# Modeling a nanobody against a Caudoviricetes DUF7273 protein

The surface covered by this nanobody consisted of a loop at the target's N-terminus and a neighboring helical face, where acidic side chains lay beside a hydrophobic patch. The target was a DUF7273 domain-containing protein from Caudoviricetes, possibly just one domain of it. All structures and binding outcomes here were computed, and none was tested experimentally.

Target sequence: MSFHGTEHDARHDISNELWTVSELLDAEGNASAARDARDAAVNVAHGVISVNRGIKAICKYENLLEGN

Starting nanobody: QVQLVESGGGSVQAGGSLRLSCAASGYTSSIYTMGWFRQAPGKEREGVAALNTINGGTYYADSVKGRFTVSLDNAKNTVYLQMNSLKPEDTALYYCAASERLAALRLDEDLYDYWGQGTQVTVSA

Folding the sequences together gives this model.
Amino acid sequence: MSFHGTEHDARHDISNELWTVSELLDAEGNASAARDARDAAVNVAHGVISVNRGIKAICKYENLLEGN
Amino acid sequence: QVQLVESGGGSVQAGGSLRLSCAASGYTSSIYTMGWFRQAPGKEREGVAALNTINGGTYYADSVKGRFTVSLDNAKNTVYLQMNSLKPEDTALYYCAASERLAALRLDEDLYDYWGQGTQVTVSA
Repeated sequence: MSFHGTEHDARHDISNELWTVSELLDAEGNASAARDARDAAVNVAHGVISVNRGIKAICKYENLLEGN
Repeated sequence: QVQLVESGGGSVQAGGSLRLSCAASGYTSSIYTMGWFRQAPGKEREGVAALNTINGGTYYADSVKGRFTVSLDNAKNTVYLQMNSLKPEDTALYYCAASERLAALRLDEDLYDYWGQGTQVTVSA
């Protein structure tokens, strides 16, 4: 049994989380980090960067949110 | 429905070791993060350790780094917390928790969707 679905499904879920973080970063006025998070979201969805790099990006950009 | 069942709690003397287990079942959507939390009497529940189910990446609270190790056995759908060099301040009710969110790796309790009933760990001086 697997805790998660296919690599394709994981890439979409990672991309969606990155997009959500980008919207939060924009709301806090961190437009530079928001843009970078959106770039990572697109790149992980399209296979430009690895799933592992996408996961690290989520943690990186979540850590920049002031409410954390 | 999702069930998380912890086991392995008990009493040990300071300096000892215990291994906690968390058997997971019943999930119908992806579980990307598994975490361990603990609550001592009269204190708020705090994050201990978390693991990403895709790549095995881990995150630890500063108070347990170097002493505790979280790991995953995919074949058994079980997450472990190896606790070494235990101290009396590690005494707590330990909870397994699971999240559909990857961001939960940083031990944000609010992001964990599913919780076990807890297993008691008691460390005597």

Residues are numbered sequentially along each chain, without an antibody numbering scheme. In the starting model, CDR1 and nearby framework residues surrounded target F3, CDR2 lay against target H4, N52 and I55, and CDR3 reached across the helices from target E17 to N63. This design was the first lead, and each variant was built on the lead of the time. All replacements were in the binder.

## 1. Y27R, S29N, R101Y

After Y27R, S29N and R101Y, the binder was predicted to hold the target more loosely than the starting design did. In CDR1, Y27 had rested against target M1 and F3, while S29 only grazed F3. In CDR3, R101 had formed salt bridges with target E17 and E62, which tyrosine cannot make. The variant could not be placed reliably on the target, so its new contacts were unknown.

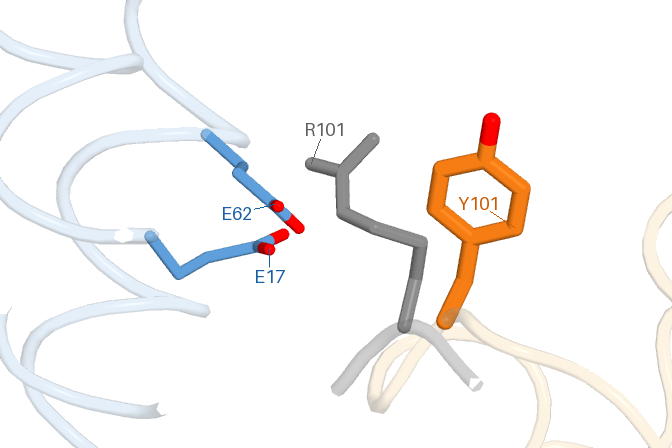
R101Y near target E17 and E62, with the old side chain gray, the new one orange and target residues blue. Throughout, dashed lines are the polar contacts of just the one model drawn; the text follows the consensus of the predictions, so the two can differ.

## 2. Y32R, N55T, E100K

With Y32R, N55T and E100K, the binder's engagement with the target was expected to be impaired. Y32 in CDR1 had lain against target H4 and hydrogen-bonded to D13, and N55 in CDR2 had hydrogen-bonded to target N52. E100 in CDR3 had no consistent contact. Added positive charge might seem suited to an acidic face, but no dependable pose emerged, and the lead stayed unchanged.

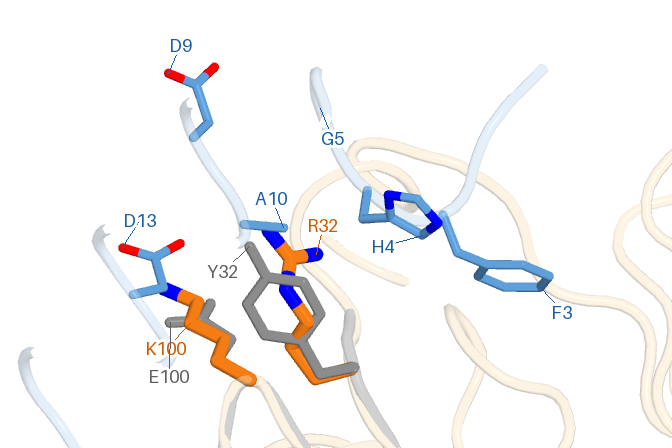
Y32R and E100K, laid onto the earlier design's pose, near target H4, D9 and D13.

## 3. R106Q

Variant R106Q behaved in the models as an improved binder and became the current lead. Glutamine kept arginine's hydrogen bond from CDR3 to target N63, and it also settled against target C59 and bonded to its backbone. A less bulky polar side chain may have fitted this helix better. Other contacts shifted too: binder Y27 left target M1 and bonded to the S2 backbone, while binder I54 moved from target H4 to A10.

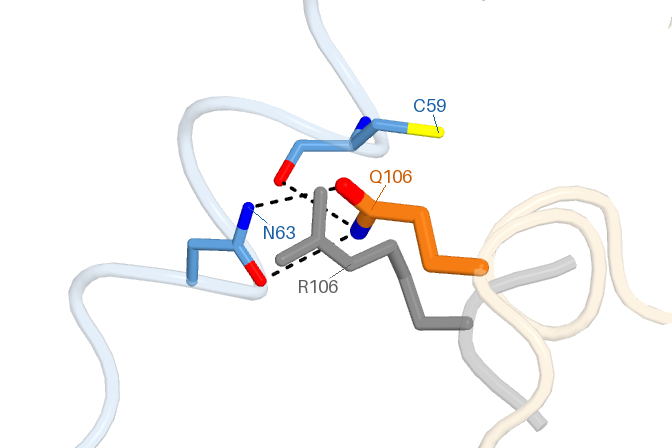
R106Q beside target C59 and N63.

## 4. Y27N, Y32V, L102I

The predicted effect of Y27N, Y32V and L102I on affinity was detrimental. N27 lost the tyrosine's contacts with target S2 and F3. V32 merely brushed target D13, giving up the hydrogen bond to it and the packing against H4 and A10. I102 in CDR3 kept leucine's contacts with target I14, E17, I55 and I58. Removing the aromatic rings therefore seemed the likelier cause, especially as binder I31 also lost its backbone bond to target F3.

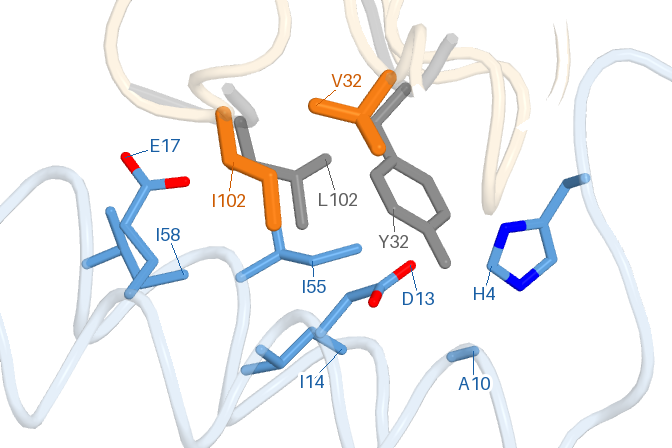
L102I and Y32V among target H4, D13, I14, E17, I55 and I58.

## 5. T28I, R101L

After T28I and R101L, the modeled grip was much looser than that of the current lead. T28 in CDR1 had made no regular contact, whereas R101 had paired with target E17 and E62. Leucine removed those salt bridges, but without a trustworthy pose the decline could not be assigned to either replacement.

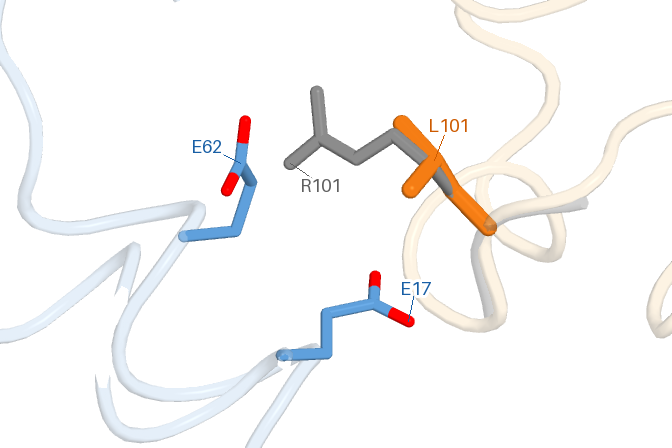
R101L, laid onto the earlier design's pose, near target E17 and E62.

## 6. T28I, L102V

With T28I and L102V, predicted engagement was enhanced, and both were carried forward. I28 lay against target M1, S2 and F3, plausibly giving the terminal loop a hydrophobic partner that threonine had not provided. V102 no longer reached target I14 but kept the packing against I55 and I58 and the backbone bond to E17. Binder S29 gained a backbone bond to target G5, while Y27 let go of target F3. The replacements' separate contributions were unresolved.

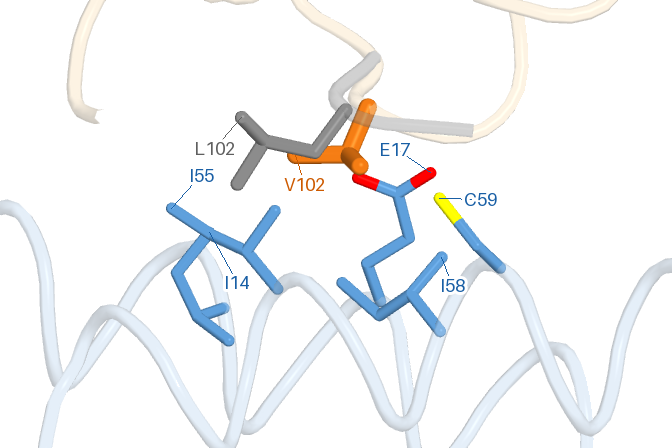
L102V with target I14, E17, I55, I58 and C59.

## 7. R101L, Q106K, D108N

Variant R101L, Q106K, D108N was modeled as a stronger binder and took over as the current lead. L101 stayed against target E17 without arginine's salt bridge, and K106 kept the hydrogen bond to target N63. Neither residue at CDR3 position 108 made a lasting contact. These contacts did not explain the gain. R101L had also appeared in variant 5, so its effect apparently depended on the surrounding sequence.

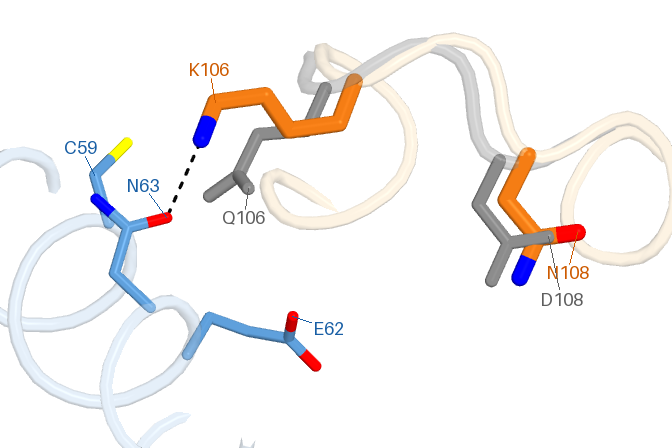
Q106K and D108N near target C59, E62 and N63.

## 8. S29N, Y32M, V102L, K106R

The computed effect of S29N, Y32M, V102L and K106R on affinity was strongly detrimental, and no reliable pose was found. S29 had only skimmed the target's terminal loop, and positions 102 and 106 returned to starting residues that had made contacts earlier. Methionine could not reproduce the hydroxyl bond from Y32 to target D13, making Y32M a plausible but unproven cause.

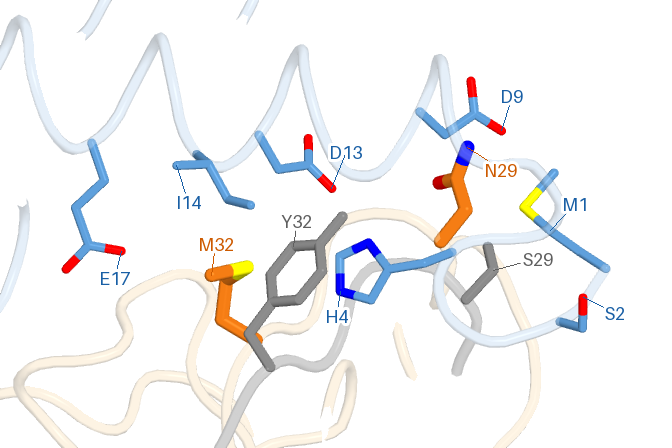
S29N and Y32M near target S2, H4, D13 and I14.

## 9. I28V, S29P, Y32L

After I28V, S29P and Y32L, the binder was expected to hold on far more loosely than the current lead. V28 kept target F3 but lost M1 and S2. P29, lacking a backbone NH, only grazed target F3, and L32 lost the hydrogen bond to target D13. Framework N77 picked up target S2 and F3, which apparently did not offset the thinner CDR1 contact.

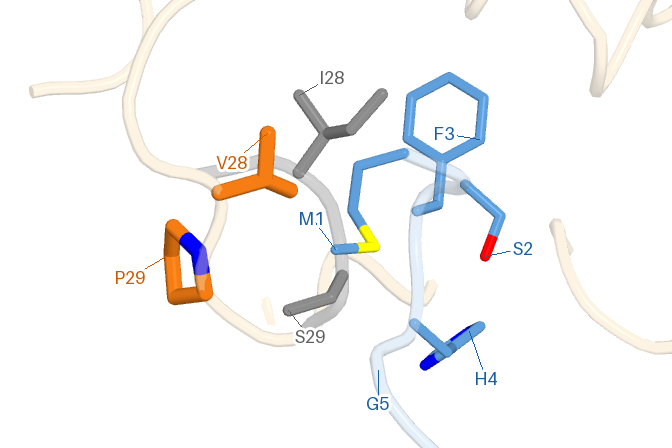
I28V and S29P beside target M1, S2, F3, H4 and G5.

## 10. T53D

With T53D alone, predicted engagement was severely impaired, and the binder had no convincing pose. T53 in CDR2 had packed against target F3. Aspartate probably put a charge beside the phenyl ring, where shedding its water would be costly.

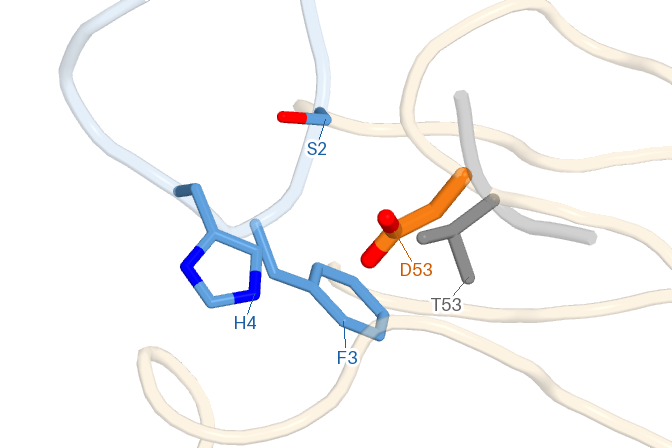
T53D beside target S2, F3 and H4.

## 11. G26N, N52S, I54T

Variant G26N, N52S, I54T behaved computationally as a badly compromised binder, with an uncertain placement. G26 in CDR1 had hardly reached target M1. In CDR2, binder N52 had touched target I55, and I54 had covered target H4, V51 and I55. Smaller polar side chains may have left this largely hydrophobic patch poorly covered.

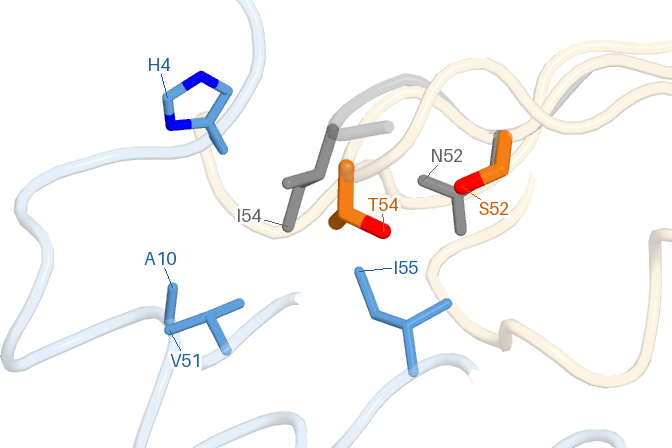
I54T and N52S, laid onto the earlier design's pose, near target H4, A10, V51 and I55.

## 12. I28F, M34I, I54Y, L105I

The predicted effect of I28F, M34I, I54Y and L105I on affinity was beneficial, making this the current lead. Y54 kept the packing against target H4, V51 and I55, and its hydroxyl added a hydrogen bond to E7. F28 still covered target M1, S2 and F3. I34 in CDR1 eased away from target F3, and CDR3 position 105 remained in faint contact with target C59. Binder S30 and I31 gained backbone bonds to target F3. The new bonds offered a plausible explanation, though no replacement was isolated.

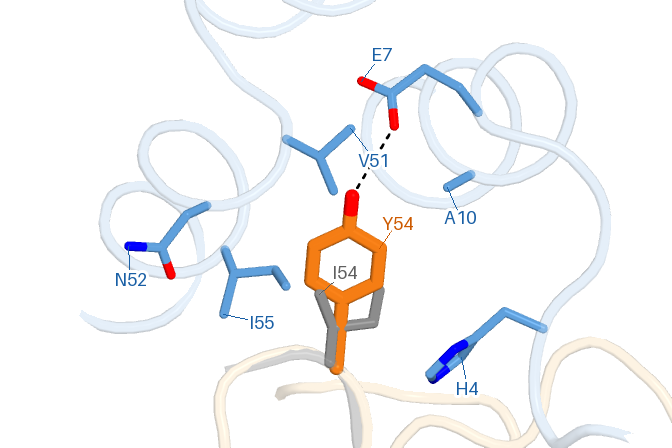
I54Y among target H4, E7, V51 and I55.

## 13. S29K

After S29K, the modeled binder held on about as tightly as the current lead, which was retained. Serine had only brushed target S2 and F3, whereas lysine formed a salt bridge with target D9. The pair may have gained little over its interactions with water.

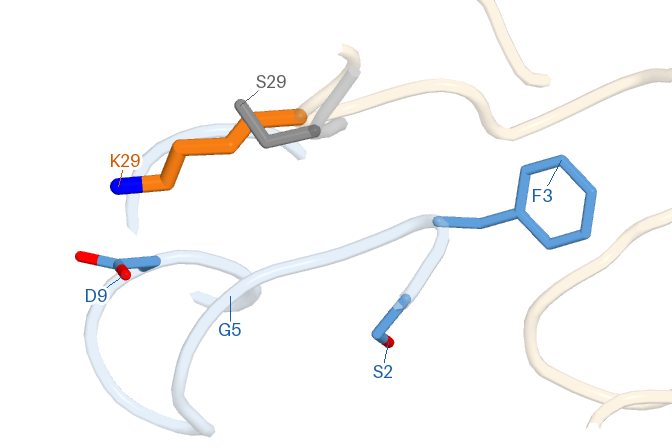
S29K near target S2, F3, G5 and D9.

## 14. S30T, I34R, L101V, V102S

With S30T, I34R, L101V and V102S, engagement was predicted to fall sharply, and no credible pose remained. S30 had bonded to target D13 and the F3 backbone, and L101 had rested on target E17. I34R introduced charge near target F3, while V102S removed a hydrophobic partner of target I55 and I58. Either could have contributed.

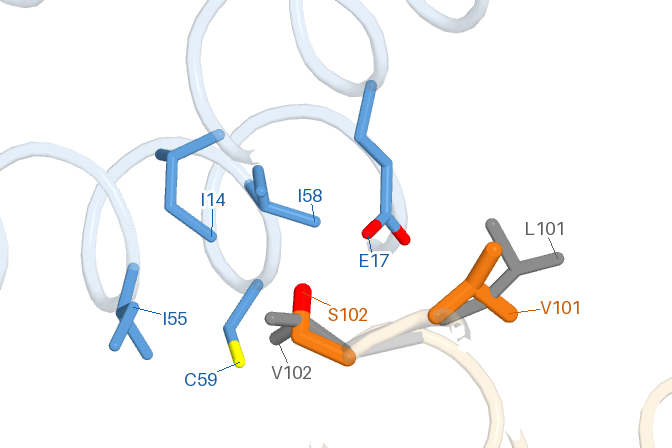
V102S and L101V, laid onto the earlier design's pose, near target E17, I55 and I58.

## 15. N55T, G57R, A104V, K106Y

Variant N55T, G57R, A104V, K106Y was modeled as a much weaker binder with no settled pose. Binder N55 and K106 had hydrogen-bonded to target N52 and N63, respectively, and their replacements may have missed those partners. G57 in CDR2 and A104 in CDR3 had no persistent contacts, although extra bulk there could have disturbed the loops.

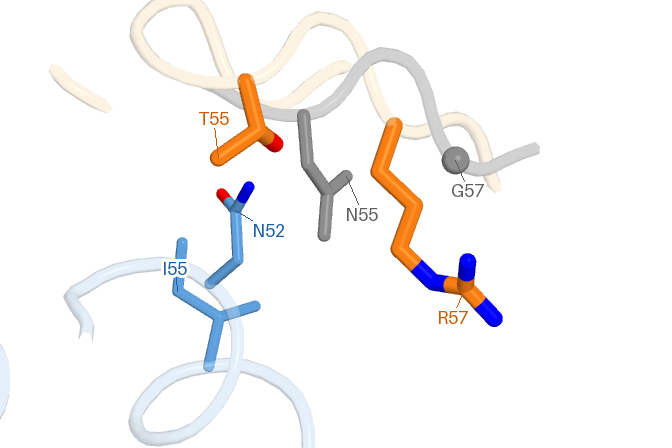
N55T and G57R near target N52 and I55.

## 16. Y32H, T53I, Y54D, K106R

The expected effect of Y32H, T53I, Y54D and K106R on affinity was severely detrimental. The original residues had hydrogen-bonded to target D13, H4, E7 and N63, respectively. Aspartate at position 54 also brought negative charge toward target E7 and the hydrophobic V51 and I55. An unreliable pose left the cause open.

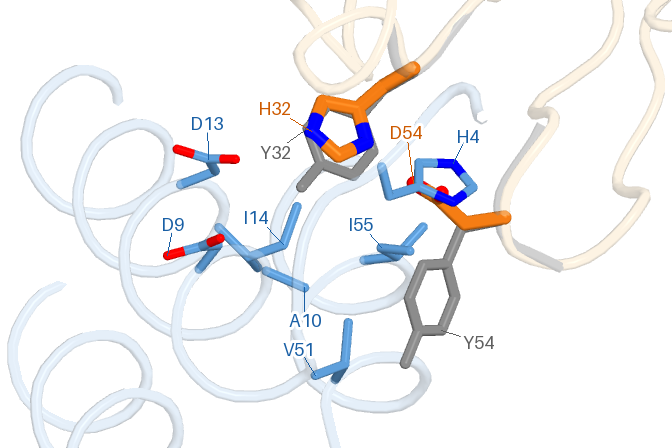
Y32H and Y54D, laid onto the earlier design's pose, near target H4, D13, V51 and I55.

## 17. S30Q, Y54T

After S30Q and Y54T, the predicted hold was far looser than the current lead's, and the binder could not be positioned with confidence. Glutamine may have been too long for serine's place by target F3 and D13. Threonine probably could neither cover target H4, V51 and I55 nor reach E7. Variant 11 had also carried threonine here, likewise alongside other replacements.

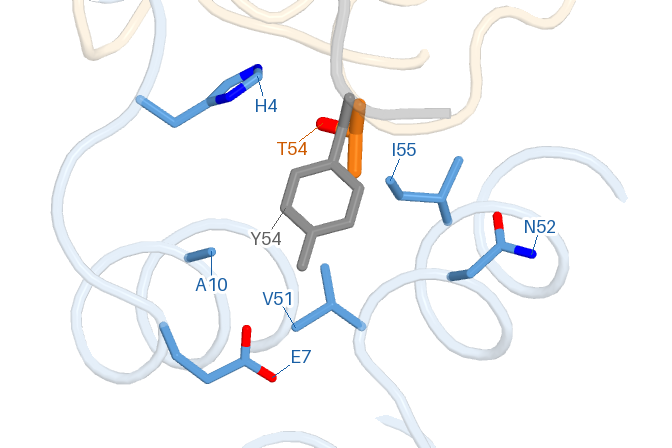
Y54T, laid onto the earlier design's pose, near target H4, E7, V51 and I55.

## The final design

Variant 12 was the best overall, with a confidently modeled interface and predicted binding far better than at the start. Its net replacements were T28F, M34I, I54Y, R101L, L102V, L105I, R106K and D108N.

Final nanobody: QVQLVESGGGSVQAGGSLRLSCAASGYFSSIYTIGWFRQAPGKEREGVAALNTYNGGTYYADSVKGRFTVSLDNAKNTVYLQMNSLKPEDTALYYCAASELVAAIKLNEDLYDYWGQGTQVTVSA

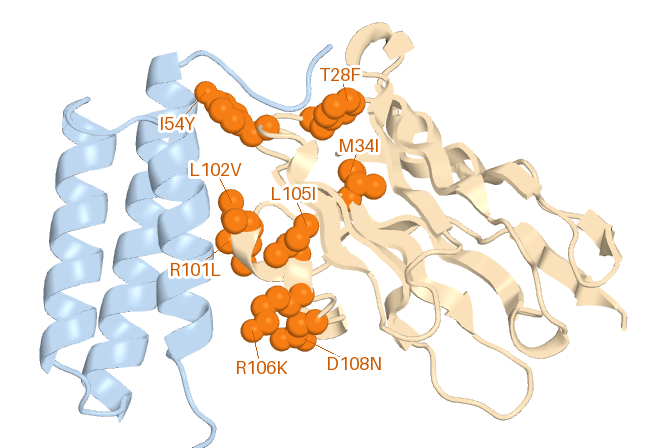
The final complex, with the target pale blue, the binder pale orange and side chains that differ from the start as orange spheres.

## What this target wants from a binder

The predictions favored enclosing target F3 with binder F28, I31 and T53 and framework A24, L72 and N77, supported by backbone bonds from S30 and I31. Position 28 appeared to suit a large hydrophobic side chain. Tyrosines at binder positions 32 and 54 combined packing with hydrogen bonds to target D13 and E7, respectively. Every variant replacing Y32 fared worse, though always with other changes present.

On the helices, the models favored a hydrophobic residue at binder 102 against target I55 and I58, with the backbone of 102 and 103 bonded to target E17. They also favored keeping binder N55 beside target N52, and a flexible polar side chain, glutamine or lysine, at 106 for target N63.

The clearest thing to avoid was aspartate at binder 53, beside target F3. Small polar residues at 54 or 102 were also suspect, though never tested alone. Despite the acidic surface, salt bridges were not a dependable route to higher predicted affinity: adding one at binder 29 changed little, and the best design did without those at 101.